# Nanobody design against a YbjN domain-containing protein

A tyrosine on a β-strand is the most distinctive residue of this site, offering both an aromatic face and a hydroxyl. Around it lie histidines, glutamates and an asparagine-rich loop. The target is a YbjN domain-containing protein from the Bacteroidota/Chlorobiota group, possibly just one domain of it. All structures here are predictions, and the binding outcomes were computed from their interfaces rather than measured.

Target sequence: MSSQFTHSIKLIEELLGVEFSNDGNLYSVNLKNSKTHTDIHVELHLEAENNFLVSVYTNNCHLQLQNCSNIIVSNMLEEFIFTSETEEFISGMIISKQGDCSLYSNVKKSILNSDFSELNSEKLLSAVALSITESAN

Starting nanobody: QVQLVESGGGLVQVGGSLRLSCVVSGSIDSYIALGWYRQAPGKRREMVADILSDGSTNYAGSVKGRFTISRDNAKKTSYLQMNNVKPEDTGVYYCRLIGSSSYWGQGTQVTVSS

The predicted pose of the binder on its target:
């Protein structure tokens, strides 16, 4: 378990005001959508080599993102983002404090860099999320 | 407290069929999903199938077309129908309920023999 992962988990807990449950390699937390009051269940399944699988359940959707290696927490946007990244592509699962969930897959980094070369990772991923989004409530 | 009890596991021949049942007991205000996971020796526990509260279903690619998940809300029971089983289906099958908390059964062994 990396200290970077543990630190990011603590940042999410601070943002949400709730703690993750930990059972071995599984970290989980529930959120509510603040408008619909529906439950959202978020899981991180730790794997070898500091990678993890993200699994998000809602009442009508089960989203998964394989091979995640990074967590970005934005207090400004009130969001946290799990990313899976290669040299050319980025994928992400974005979850807001208000219980909105979005997945984007295999977005080419070269598209993002043309107009956003100086953006930090948080803004870059937010810009990608606006271009290809599956929402879940 | 909520408890999940699996039944129906056992020995089955390659190409055969088996039906697993999972009875949920206790008080549940609402739930998000009922599911089945499995763990083969030396592997991590993996999703096999789930059924969400709106009735939609999801399957792992390795079982799609062969396994069917269903539920009976009146009996608080989920079922996993396993058809045309293969040696790679061998493992411990865990029933799961996801709601305000996440619950697991104790598991039932399925062994596929030639």
């Amino acid at each position: 378990m990396s200290s970077q992962f543990t630190h990011s988990i603590k940042l999410i807990e601070e943002l949400l005001g709730v703690e993750f449950s930990n059972d071995g390699n599984l970290y989980s937390v529930n959120l509510k959508n603040s408008k619909t009051h529906t439950d959202i269940h978020v899981e991180l399944h730790l794997e070898a080599e500091n990678n993890f699988l993200v699994s998000v359940y809602t009442n009508n959707c089960h989203l998964q993102l394989q091979n995640c290696s990074n967590i970005i927490v934005s207090n400004m946007l009130e969001e946290f983002i799990f990313t899976s990244e290669t040299e050319e592509f980025i994928s992400g699962m974005i979850i807001s404090k208000q219980g909105d969930c979005s997945l984007y897959s295999n977005v080419k980094k070269s598209i993002l860099n043309s107009d956003f070369s100086e953006l930090n990772s948080e803004k870059l991923l937010s810009a990608v999320a606006l271009s290809i989004t599956e929402s879940a409530n | 407290q909520v408890q999940l009890v699996e039944s129906g596991g056992g020995l089955v021949q390659v190409g055969g069929s088996l039906r697993l049942s999972c009875v949920v007991s206790g008080s549940i205000d609402s739930y998000i999903a009922l599911g089945w996971y499995r763990q083969a020796p030396g592997k991590r526990r993996e999703m096999v199938a789930d059924i969400l509260s709106d009735g939609s279903t999801n399957y792992a690619g390795s079982v799609k077309g062969r396994f069917t998940i269903s539920r009976d809300n009146a009996k608080k029971t989920s079922y996993l129908q396993m058809n045309n089983v293969k040696p790679e289906d061998t493992g411990v099958y865990y029933c799961r309920l996801i709601g305000s908390s996440s619950y697991w059964g104790q598991g039932t062994q399925v062994t596929v023999s030639s």

Numbering runs sequentially along each chain and follows no antibody scheme. Swaps always refer to the binder.

In the starting model, binder I32, A33 and I98 lay against that tyrosine, target Y57, and binder Y37 hydrogen-bonded to it. CDR2 met the target's N59–C61 loop and H62, while binder R96 formed a salt bridge with target E43.

## Step 1: L52→F + S53→G + S100→D

Under L52→F + S53→G + S100→D, predicted binding to the target was worse. In CDR2, L52 had rested on target N59, N60 and C61, and S53 had hydrogen-bonded to the N59 backbone. S100 in CDR3 had only grazed target N30. The variant could not be placed reliably. Added bulk and a missing hydroxyl may have spoiled the fit against the loop, and the starting design stayed.

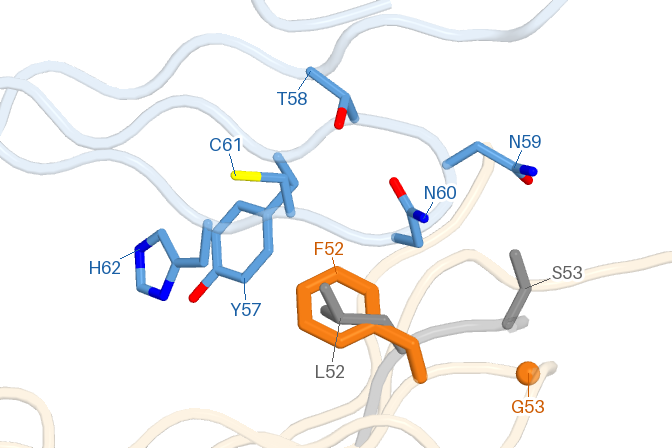
L52→F + S53→G near target N59, N60 and C61, with old side chains in gray, new ones in orange and target residues in blue. In every panel, a dashed line is a polar contact in that particular model; the text goes by what most predictions agree on, which may be fewer bonds.

## Step 2: A33→I + D54→S

For the A33→I + D54→S variant, predicted affinity relative to the best design so far fell sharply. A33 in CDR1 had sat against target Y57. D54 in CDR2 had made a backbone-to-backbone hydrogen bond with target N59 and leaned on N60. No dependable pose emerged, perhaps because isoleucine needs more room than alanine, though the serine could share the blame. Neither was kept.

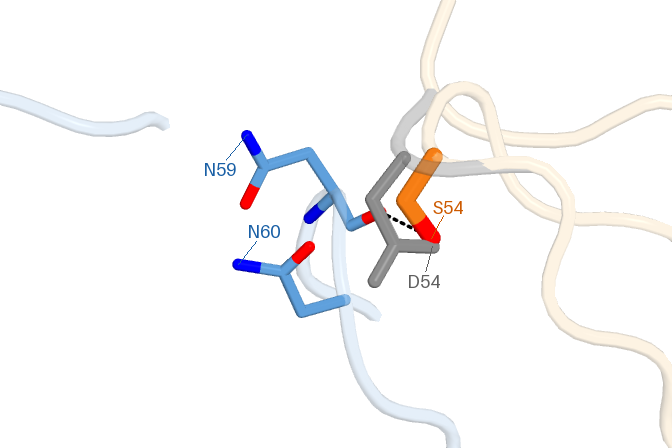
D54→S beside target N59 and N60.

## Step 3: L52→N + S100→I

Bottom line on L52→N + S100→I: much poorer predicted binding. A polar amide replaced the leucine lying on the target's N59–C61 loop, and a hydrophobic branch replaced a serine at the edge of the interface. With the variant's placement uncertain, the cost could not be traced to either swap. The starting design remained in place.

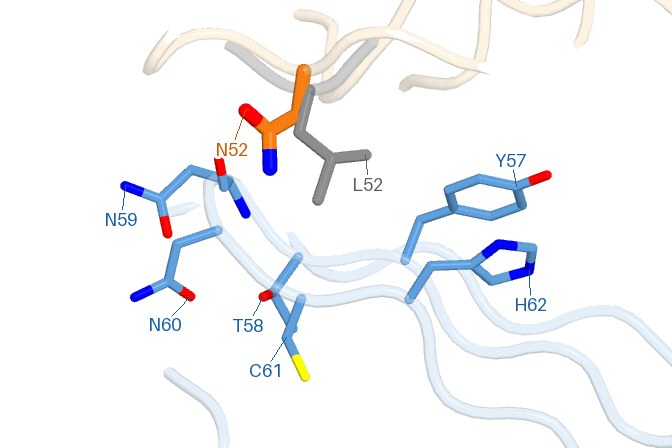
L52→N near target N59, N60 and C61, with the variant laid onto the earlier design's pose.

## Step 4: L34→Q + S53→K

Under L34→Q + S53→K, predicted binding improved. Position 34 in CDR1 had no consistent target contact before or after. K53 gave up the serine's hydrogen bond and lay against target N59 instead. Binder Y37 also lost its bond to target Y57, while binder I32 and I98 left target D39 and H41, respectively. These contacts did not explain the gain. Both swaps were carried forward in the new best design so far.

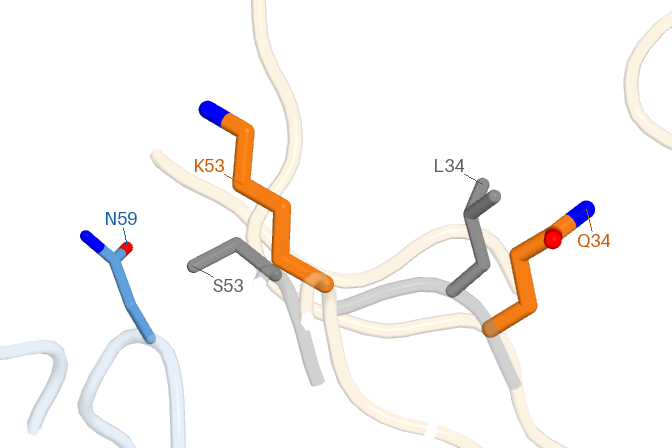
S53→K and L34→Q, shown with target N59.

## Step 5: I32→L + L52→D

For the I32→L + L52→D variant, computed affinity dropped steeply against the best design so far. Binder I32 had been touching target H41, Y57 and T58, and binder L52 had spanned target Y57, N60, C61 and H62. The variant had no trustworthy pose. The new aspartate removed nonpolar surface and put a negative charge near binder D50 and D54, which may have been hard to accommodate. The pair was set aside.

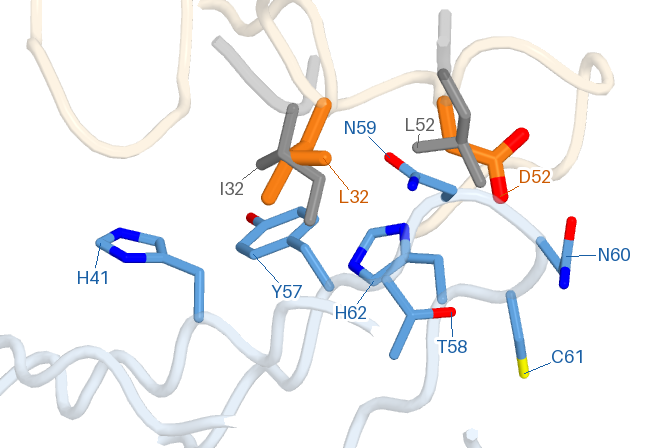
I32→L + L52→D near target H41, Y57 and the N59–H62 stretch.

## Step 6: D50→F + I98→H + G99→L

Bottom line on D50→F + I98→H + G99→L: far weaker predicted binding, so none was kept. D50 in CDR2 had hydrogen-bonded to target Y57 and H62, which a phenylalanine side chain cannot do. In CDR3, I98 had pressed on target Y57 and G99 had brushed H41. Lost bonds and extra bulk were both plausible causes, but no reliable complex was available to tell them apart.

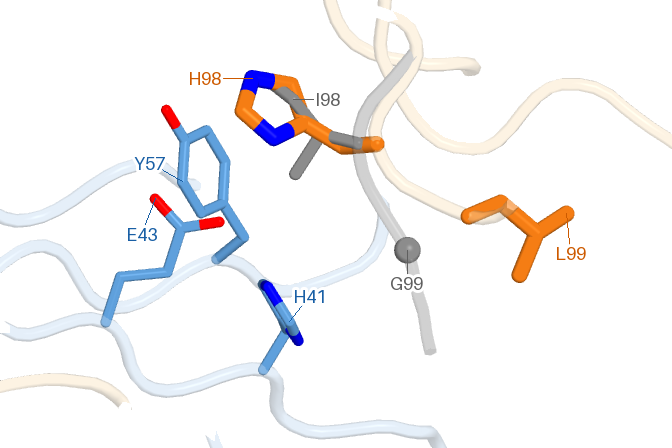
I98→H + G99→L near target H41, E43 and Y57, with the variant laid onto the earlier design's pose.

## Step 7: D54→Q + I98→V

Under D54→Q + I98→V, predicted binding was about the same. V98 still reached target Y57, suggesting that a slightly smaller hydrophobic side chain could serve there. Q54 only skimmed target N59 and N60, without the aspartate's backbone bond. Binder I32 also came off target T58, and binder K53 came off N59. The step 4 design stayed.

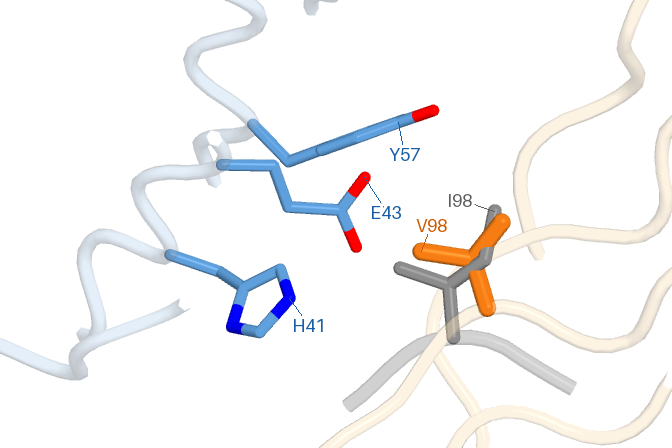
I98→V beside target H41, E43 and Y57.

## Step 8: I32→L + L52→D + D54→Q

For the I32→L + L52→D + D54→Q variant, predicted affinity rose greatly, making it the best design so far. The binder shifted on the target. L32 kept target H41 and Y57 and traded T58 for N59. D52 touched only target H62, while Q54 hydrogen-bonded to the target N59 backbone and lay on N60. In the framework, Y37 gained contact with target H45 and E46 with target E47, despite the like charges of that pair. Binder K53 left target N59.

This variant differed from step 5 only by D54→Q, so that swap made the difference in this background, although it had brought no gain alongside I98→V. One inference is that aspartates at both 52 and 54 crowded too much charge into CDR2, and neutral glutamine relieved it.

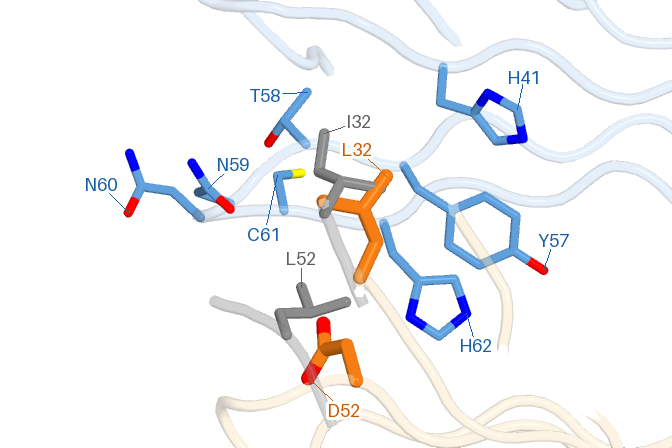
I32→L + L52→D near target H41, Y57, N59 and H62.

## Step 9: A33→S + G99→D

Bottom line on A33→S + G99→D: much poorer modelled binding, and the step 8 design stayed. Binder A33 had rested on target Y57, and the G99 backbone had been hydrogen-bonding to target H41. No credible pose was found. A hydroxyl against the tyrosine ring could have been unfavorable, as could a charged side chain where glycine had allowed a close approach.

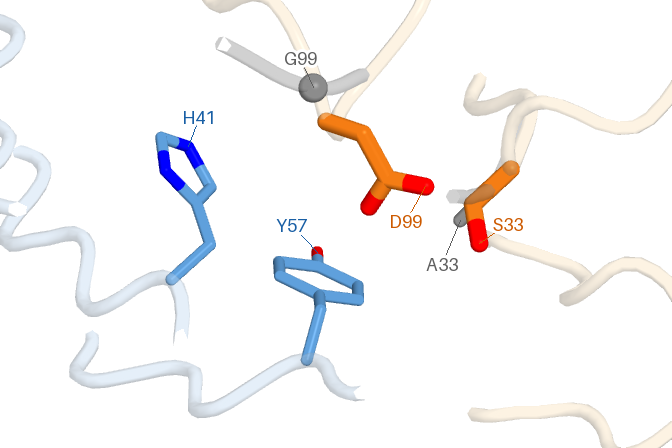
G99→D + A33→S near target H41 and Y57, with the variant laid onto the earlier design's pose.

## Step 10: G99→P + S102→N

Under G99→P + S102→N, predicted binding was far worse, and both swaps were dropped. P99 still touched target H41, but the backbone hydrogen bond was gone. N102 in CDR3 lost the serine's faint contact with target L26. Binder L32 also left target H41, and binder R44 and E46 left target E47. Proline restricts the backbone and lacks an amide hydrogen, making it the likelier cause, though it was not tested alone.

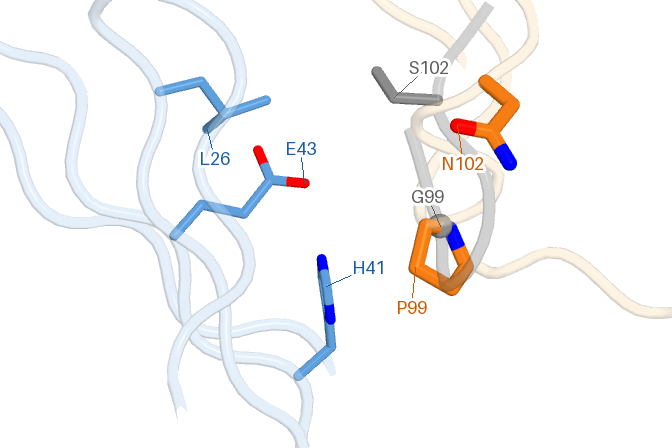
G99→P + S102→N near target L26, H41 and E43.

## Step 11: L32→V + D50→N

For the L32→V + D50→N variant, expected affinity fell well below the best design so far, which was retained. Binder L32 had bridged target H41, Y57 and N59, and binder D50 had hydrogen-bonded to target Y57, H62 and Q64. The variant's position was unresolved. Valine has less reach, and asparagine loses the charge and turns an acceptor into a donor, so either modest change may have mattered.

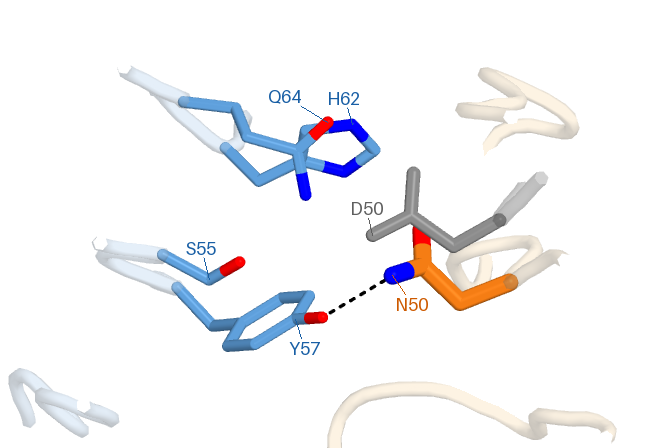
D50→N near target S55, Y57, H62 and Q64.

## Step 12: L32→N + G99→D

Bottom line on L32→N + G99→D: far poorer predicted binding, and neither swap was adopted. Both positions had met target H41, one through the leucine side chain and the other through the glycine backbone. The model settled on no convincing complex. Adding polar groups on both sides of that histidine may have disrupted a snug fit.

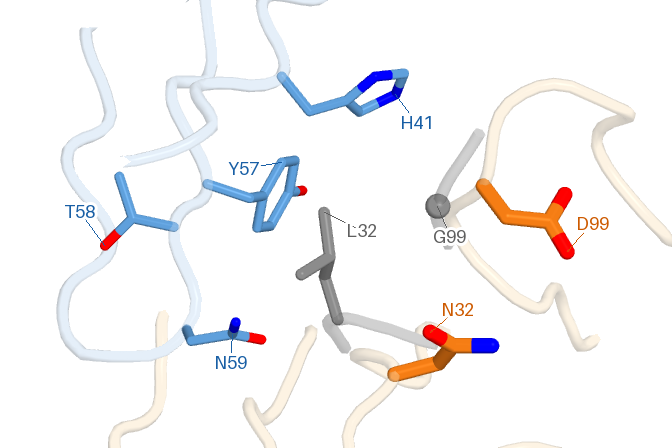
L32→N + G99→D near target H41, Y57 and N59, with the variant laid onto the earlier design's pose.

## Step 13: D52→F + Q54→S + T57→L

Under D52→F + Q54→S + T57→L, modelled binding was much worse, so the step 8 design stood. In a shifted pose, F52 spread across target N59 through H62. S54 lost the hydrogen bond to target N59, and binder L57 in CDR2 lost the threonine's light touch on target H62.

Elsewhere, binder L32 moved from target H41 to D39, and binder A33 left target Y57. Binder Y37 gained a hydrogen bond to Y57, binder R44 formed a salt bridge with target E47, and the repulsion between binder E46 and that glutamate disappeared. These gains apparently did not make up for dislodging CDR1 and loosening the hold on N59.

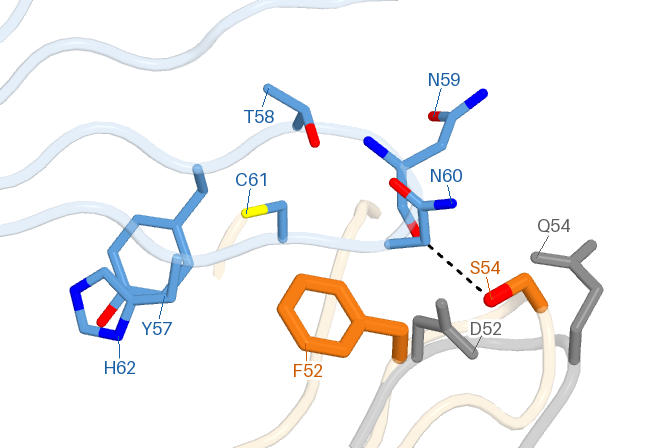
D52→F + Q54→S near target Y57 and N59–H62, with the old binder laid onto the new pose.

## Step 14: D50→K + I98→A

For the D50→K + I98→A variant, predicted affinity fell a long way, and the pair was discarded. Lysine reversed the charge of the binder residue bonded to target Y57, H62 and Q64. Alanine removed most of the side chain that position 98 had laid on that same tyrosine. The pose was uncertain, but target Y57 probably lost support from both sides.

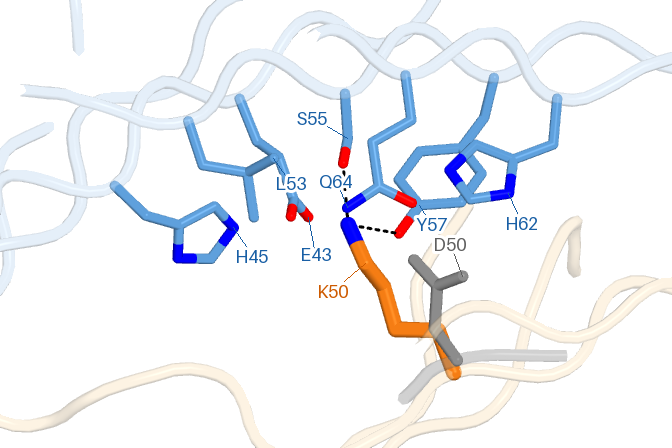
D50→K near target Y57, H62 and Q64.

## Step 15: L32→T + G99→H

Bottom line on L32→T + G99→H: much weaker computed binding, leaving the best design so far unchanged. Threonine offered less nonpolar surface than leucine for target H41, Y57 and N59. Histidine added a ring where the glycine backbone had bonded to target H41. Either could have upset the fit, and the variant could not be positioned with confidence.

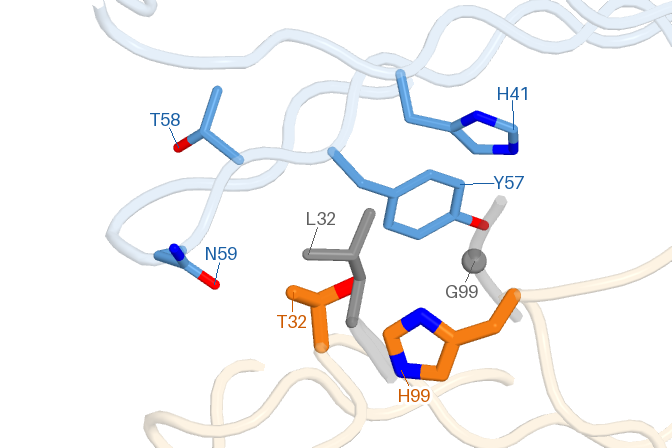
L32→T + G99→H near target H41, Y57 and N59, with the variant laid onto the earlier design's pose.

## Step 16: D50→E + N58→I + G99→P

Under D50→E + N58→I + G99→P, predicted binding was far worse, and the swaps were not kept. Glutamate preserved the charge of D50 but moved it farther from the backbone. N58 in CDR2 had hydrogen-bonded to target H62 and touched Q64, and isoleucine has no polar group for that bond. Proline again replaced the glycine at target H41. No reliable pose emerged, possibly because all these hydrogen-bonding positions were disturbed together.

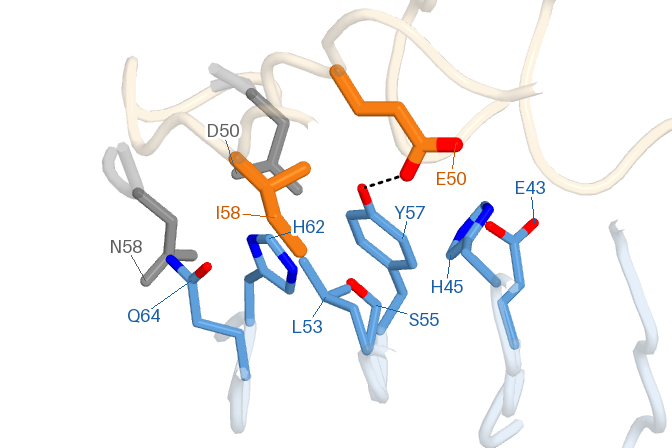
N58→I + D50→E near target Y57, H62 and Q64.

## What the target wants from a binder

The best design overall came from step 8. It carried I32→L + L34→Q + L52→D + S53→K + D54→Q and was predicted to bind far better than the start, with a confidently modelled interface.

Final nanobody: QVQLVESGGGLVQVGGSLRLSCVVSGSIDSYLAQGWYRQAPGKRREMVADIDKQGSTNYAGSVKGRFTISRDNAKKTSYLQMNNVKPEDTGVYYCRLIGSSSYWGQGTQVTVSS

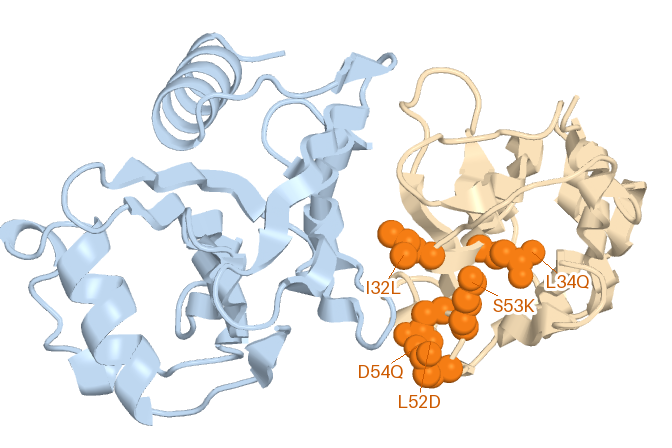
The whole final complex, with the target in pale blue, the binder in pale orange and side chains that differ from the start as orange spheres.

Every step combined swaps, so preferences at single positions remain inferences. The predictions favored nonpolar cover for target Y57: leucine at binder 32, alanine at 33 and isoleucine at 98, where valine also seemed tolerated. They favored polar partners for target H62 and Q64, namely aspartate at binder 50, which also bonded to Y57, and asparagine at 58. Aspartate at binder 52 was favored only together with glutamine at 54, which held the target N59 backbone.

In CDR3, the favored design kept glycine at 99 for a close backbone approach to target H41, and arginine at 96 for the salt bridge to target E43. Binder M47 and Y59 added backbone hydrogen bonds to target E47 and Q66, respectively, although neither they nor R96 were varied.

The predictions argued against replacing binder D50 or G99, shortening position 32 or making it polar, placing phenylalanine at 52, and pairing aspartates at 52 and 54.